# Designing a minibinder against an 8-oxo-dGTP diphosphatase

How do we cover a surface that mixes oily side chains with charged ones? Burying the first pushes water away from the second, which then need new partners. That is the problem posed by this site on an 8-oxo-dGTP diphosphatase from the Patescibacteria group.

Here is the target: MINQKPNIQKMVVCANVFIRKDGKYLLMKRSPEKKYAPNKIHPFGGKIDQDENPYGGAVREIKEEVGVEIQNLKLEAVILELTDEKDLPVNWLIFHFSADYKSGEVKSTDEGEAVYLTPDEIKSSDLFPSVKSIIDNILNPNDGTVFTTNSYHGFESGLIEFSKKVCVI

And here is our starting minibinder, 69 residues long: GKYTEEERKERIAAALAKLAEMKAKGELRNFGNVFDFLVSAREKLDPEDYEKVASILKDVVLDEDAEIQ

In silico complex, binder last:
């Protein structure tokens, strides 16, 4: 039963990449001047375009924002970031890849500092909230992909609640 | 509300100006920066003004051609 004007499902789609180089991961440490999650560790990436699949969008985003070429991408996690509260008025679907560094020089950015961290350093890092829910899969890769949902409430106090559903493929 | 009508207008205008700046710099394409804006806006605006600004943010994030009024 197809109506003439179906409801439109709206969300923002993003691709992020955990980039491996020489036994370390190239990540962003958010600027201390940020109001949300200052100094926290986060992968590079961002919104993909409407005509891109997440793989192609990931490669383009890393090249544009970081200045590097990547290879051997593996989909490690997919996170649905739910905003059922007015505090985050749009839902986000985020594809998280791991990849190997191929070539290029890392660009400077005013959003934060590019850092190279070993797996042990990452485990002891102050991780961006959604990254914490998937980091074990990133650092201990397997044949599967983690699918999870994070819910955000009341960030006025700095409290963020998570809910997670894991699916290994 | 906490603010006079004139103060509310000034704070809304400042929030929308910041939003426009972030859009022009491509910062609204990253989840963390969107959240950063919302935390700041919640600190600076009365609740109903925050709701209106947050609604504008939603439109801008979903439609890169959307204009900020």
């Amino acid at each position: 039963m197809i109506n003439q004007k179906p409801n439109i499902q709206k969300m923002v789609v993003c691709a992020n990449v955990f980039i491996r180089k020489d036994g370390k991961y190239l990540l962003m440490k958010r600027s201390p001047e940020k109001k949300y999650a200052p100094n926290k560790i986060h992968p590079f990436g961002g919104k993909i375009d409407q005509d891109e699949n997440p793989y192609g969008g990931a490669v383009r985003e890393i090249k544009e924002e970081v200045g590097v070429e990547i290879q051997n991408l593996k989909l490690e996690a997919v996170i649905l970031e739910l905003t059922d509260e007015k505090d985050l008025p749009v839902n986000w679907l985020i594809f998280h890849f791991s990849a190997d560094y191929k070539s290029g020089e890392v660009k400077s950015t005013d959003e934060g500092e590019a850092v190279y961290l070993t797996p042990d350093e990452i485990k002891s890092s102050d991780l961006f909230p959604s990254v914490k829910s998937i980091i074990d899969n990133i650092l201990n890769p397997n044949d599967g992909t983690v699918f999870t949902t994070n819910s955000y409430h009341g960030f006025e106090s700095g409290l963020i609640e998570f809910s997670k559903k894991v699916c290994v493929i | 509300g906490k603010y006079t009508e004139e103060e509310r207008k000034e704070r809304i205008a400042a929030a929308l100006a910041k939003l426009a700046e972030m859009k022009a710099k491509g910062e609204l394409r990253n989840f963390g920066n969107v959240f950063d804006f919302l935390v700041s806006a919640r600190e600076k605006l009365d609740p109903e003004d925050y709701e209106k600004v947050a609604s504008i943010l939603k439109d801008v994030v979903l439609d890169e051609d959307a204009e900020i009024q």

We compare each variant with the baseline, the best design so far. Every structure and outcome here is computed rather than measured.

## F31G

F31G, applied to this binder, yields a far looser predicted complex. Binder Phe31, in helix 2, rests against target Glu81, Trp92, Phe128 and Tyr152. With glycine, no reliable pose emerges, suggesting that the ring anchors the binder in this aromatic pocket.

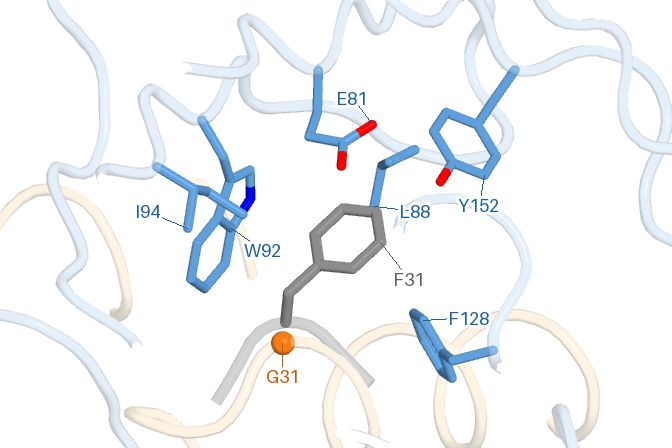
F31G laid onto the earlier pose near target Trp92, Phe128 and Tyr152, with old in gray, new in orange and target residues in blue. Each close-up shows one of several predicted models, with close polar atoms joined by dashes; the text goes by what most predictions agree on, which may be fewer bonds.

## R29Y

Taken alone, R29Y is predicted to bind less tightly than the baseline. Binder Arg29, in a loop, forms salt bridges with target Asp49 and Glu61 and hydrogen bonds with target Lys47's backbone. Tyrosine merely leans on that lysine, so the lost polar network probably matters.

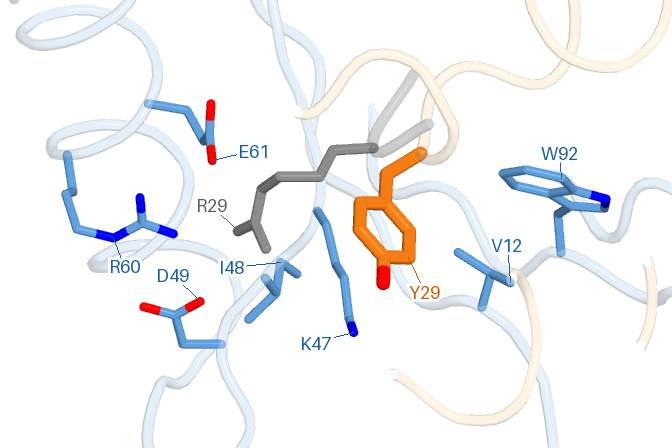
R29Y beside target Lys47, Asp49 and Glu61.

## E5K, F35M and K58A

Together, E5K, F35M and K58A increase predicted affinity. Binder position 5, in helix 1, makes no lasting contact either way. In helix 2, methionine keeps target Tyr36, Tyr152 and Phe155 but gives up Leu88 and Ile160. In helix 3, alanine touches target Pro89, as lysine does. We cannot apportion the credit, and all three mutations enter the baseline.

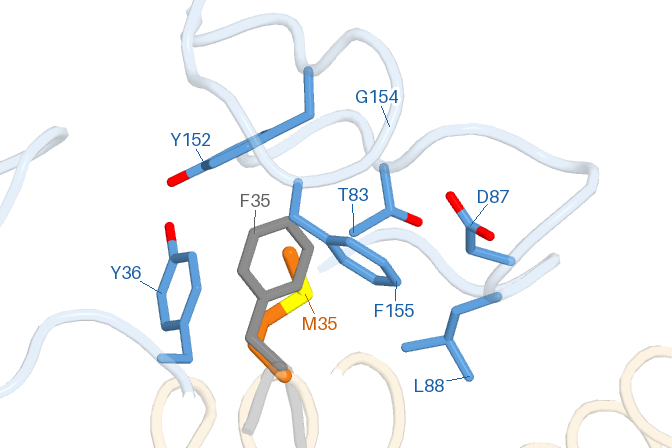
F35M among target Tyr36, Tyr152 and Phe155.

## F31Y, L38Y and Y50H

The F31Y, L38Y and Y50H variant shows greatly reduced predicted binding. Binder Tyr31 retains only target Trp92 and Phe128, perhaps because its hydroxyl fits poorly. Binder Tyr38 bonds to the backbone of target Asp87 but leaves Leu88 and Phe155, while binder His50 loses touch with the target.

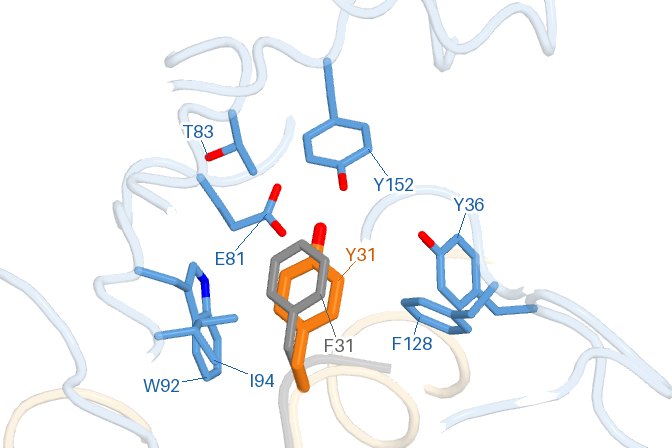
F31Y near target Trp92, Phe128 and Tyr152.

## R29D, D36E and L57V

Applying R29D, D36E and L57V yields a looser modelled complex. Binder Asp29 forfeits both salt bridges and brings negative charge near target Glu61. Binder Val57, shorter than leucine, only grazes target Leu88. A new salt bridge from binder Glu36 to target Arg30 apparently cannot compensate.

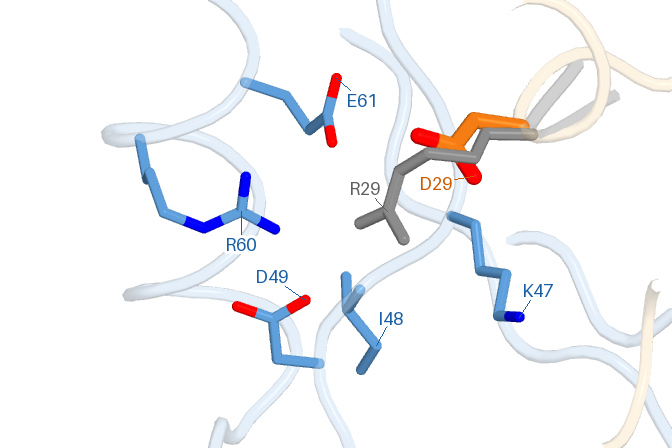
R29D near target Lys47, Asp49 and Glu61.

## V34M, D36E and A58Y

Taken together, V34M, D36E and A58Y are expected to give much weaker binding. Binder Met34 still meets target Trp92, binder Glu36 adds target Arg30, and binder Tyr58 adds target Val90. Elsewhere, though, packing against target Glu81 and Tyr152 disappears, so the extra bulk may unseat helix 2.

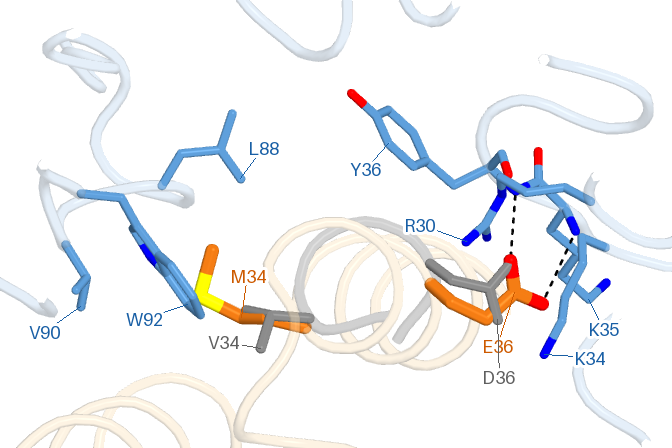
D36E and V34M with target Arg30, Lys35 and Trp92.

## F31Q, N33K and D36Y

Within the binder, F31Q, N33K and D36Y sharply decrease predicted affinity. They replace the pocket's phenyl ring, an asparagine bonded to target Lys34 and Glu111, and an aspartate bonded to the target backbone at Lys35 and Tyr36. The pose is too uncertain to describe new contacts.

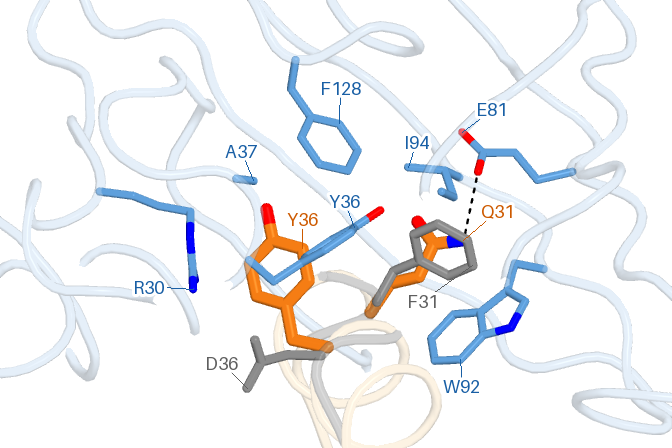
F31Q and D36Y with target Arg30, Tyr36 and Trp92.

## R29W, D36Y and A54H

The R29W, D36Y and A54H variant shows far poorer computed binding. Bulky rings replace two well-connected charged residues and an alanine that skims target Asp87 and Leu88. No dependable pose results, so lost polar contacts and crowding remain guesses.

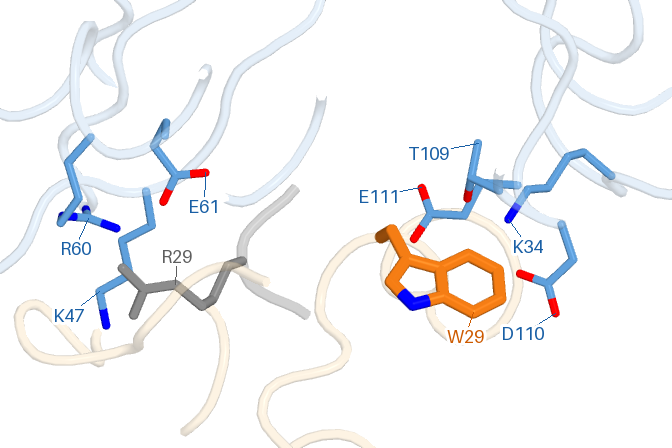
R29W superimposed on the earlier pose, near target Lys47, Arg60 and Glu61.

## E27Q, R29W and Y50I

E27Q, R29W and Y50I, applied to the baseline, yield a much looser predicted complex. Binder Gln27 trades charge repulsion for a hydrogen bond to target Glu111. But binder Trp29 lies against target Cys14, Gly45, Gly46 and Lys47 without arginine's salt bridges, and binder Ile50 lets go of target Asp87. Those losses plausibly dominate.

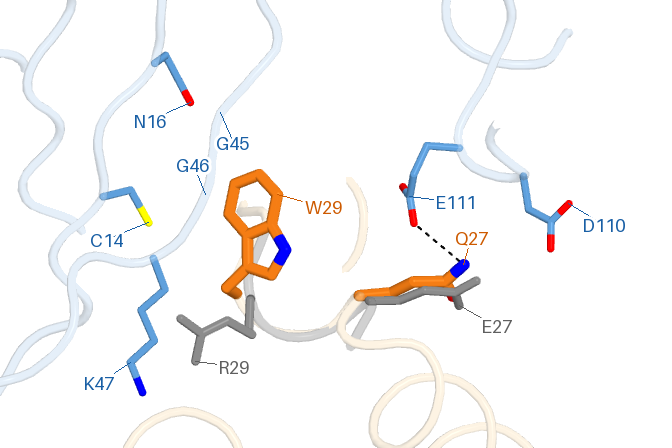
R29W and E27Q with target Cys14, Lys47 and Glu111.

## R42K

On its own, R42K is predicted to bind more tightly than the baseline. Both side chains reach from helix 2 to target Phe155, but lysine adds a salt bridge with target Asp87. Arginine makes that bridge in the starting design, though not in this baseline, so lysine may simply place the charge better here. We carry R42K forward.

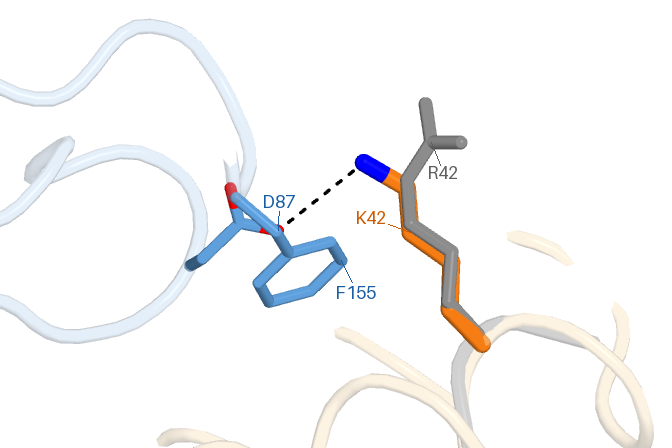
R42K with target Asp87 and Phe155.

## E27N, L28Y and F31Y

The E27N, L28Y and F31Y mutations greatly decrease computed affinity. In the binder's loop, Asn27 and Tyr28 hardly reach the target. Binder Tyr31 again loses target Glu81, Thr83 and Tyr152. The repetition casts suspicion on the hydroxyl, although neither variant isolates it.

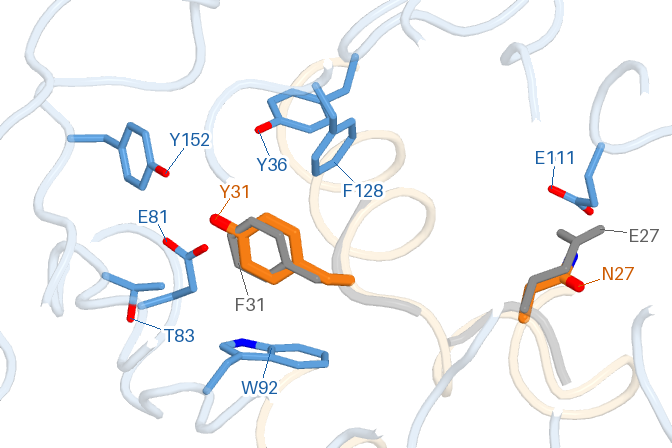
F31Y and E27N with target Trp92, Glu111 and Phe128.

## L62Y

The L62Y variant shows reduced predicted binding. Binder Leu62, in helix 3, touches target Lys10 and Val90; tyrosine adds target Met11, Val12 and a hydrogen bond to Asn91's backbone. Yet binder Lys25 loses its salt bridge with target Asp110, and binder Phe31 loses target Thr83. Accommodating the ring may shift the whole binder.

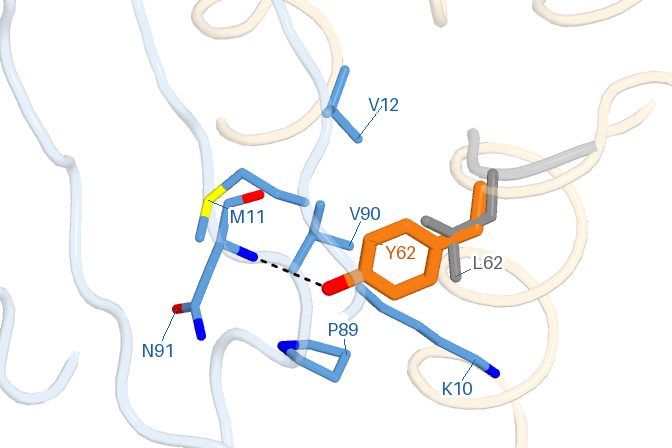
L62Y near target Lys10, Met11, Val12 and Asn91.

## A54T

A54T yields a binder about equivalent to the baseline in predicted affinity. Threonine, in helix 3, settles against target Asp87, which alanine only brushes. That extra contact seems to buy little, and we keep alanine.

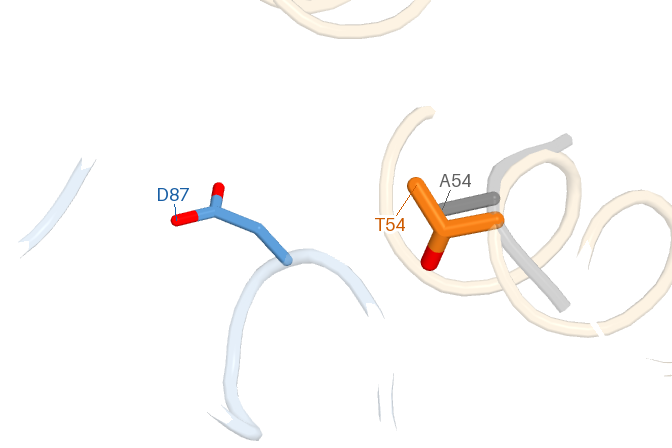
A54T beside target Asp87.

## A58E

Taken alone, A58E is expected to bind far less tightly. Glutamate keeps target Pro89 and gains a salt bridge with target Lys10, but the binder loses interactions with target Asp110, Thr83 and Asp87. Since the lysine and tyrosine designs also trail their alanine counterparts, this spot may prefer something small.

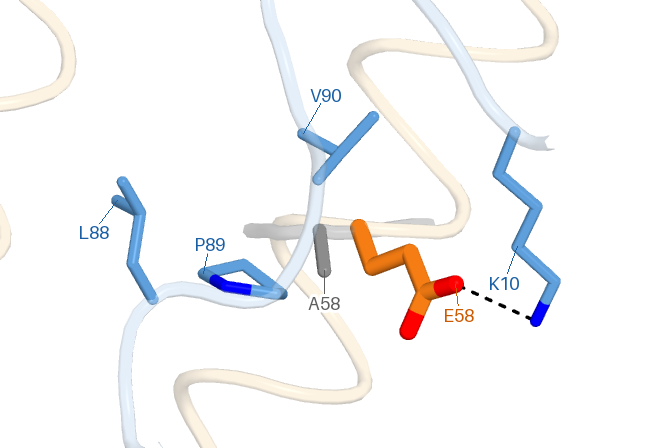
A58E with target Lys10 and Pro89.

## F31I, E43V and V61L

Within the binder, F31I, E43V and V61L steeply lower modelled affinity. They remove the aromatic ring, remove the charge paired with target Lys35, and enlarge a valine nestled against target Val12, Val90 and Trp92. Any could contribute, and there is no trustworthy pose to consult.

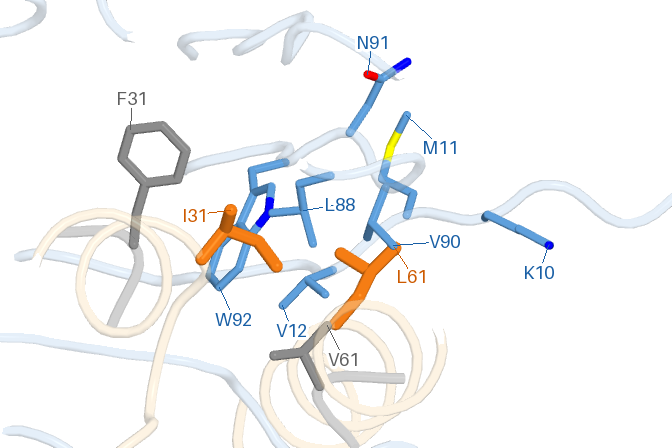
F31I and V61L laid onto the earlier pose, near target Val12, Val90 and Trp92.

## N30S, S40D and P47E

The N30S, S40D and P47E variant shows weaker predicted binding, in a different pose. Binder position 30 exchanges its hydrogen bond to target Gly45 for backbone bonding to target Thr145. Binder position 40 moves from the edge of target Lys35 to bond with Thr149, while binder position 47 stays unengaged. These contacts do not explain the move.

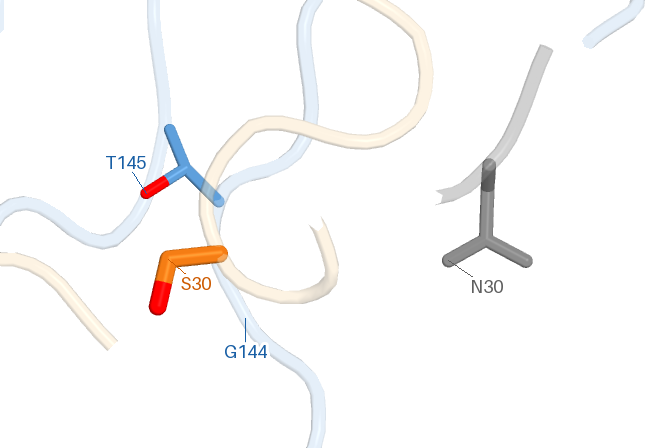
N30S near target Gly144 and Thr145, with the old binder laid onto the new pose.

## E5K, F35M, R42K and K58A together

Our best design carries these four mutations and is predicted to bind far better than the start, with a confidently modelled interface.

Its sequence is: GKYTKEERKERIAAALAKLAEMKAKGELRNFGNVMDFLVSAKEKLDPEDYEKVASILADVVLDEDAEIQ

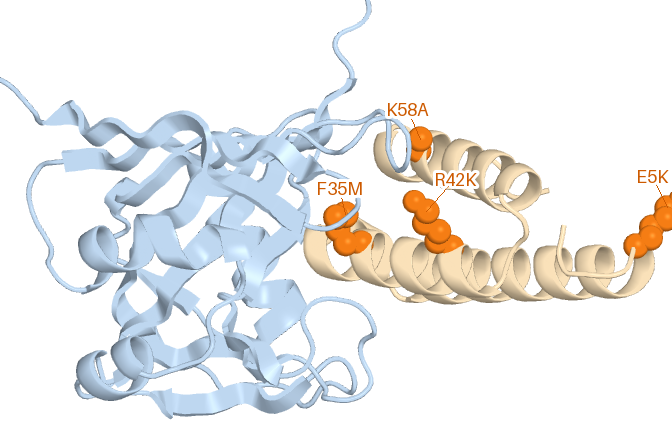
The final complex, with the target pale blue, the binder pale orange and side chains that differ from the start as orange spheres.

## What this target wants

The predictions favor phenylalanine at binder position 31, in the target's aromatic pocket, and arginine at 29, paired with target Asp49 and Glu61. At binder position 42 they prefer lysine, facing target Asp87, and at 62 leucine over tyrosine.

With less certainty, because these mutations come in groups, they favor keeping binder Asp36 and Tyr50 for hydrogen bonds, Met35, Leu38 and Val61 for hydrophobic packing, and a small Ala58 against target Pro89.

They argue against replacing binder Phe31 or Arg29, putting glutamate at 58, or adding rings where smaller side chains already fit. On this surface, a new contact often comes with the loss of others.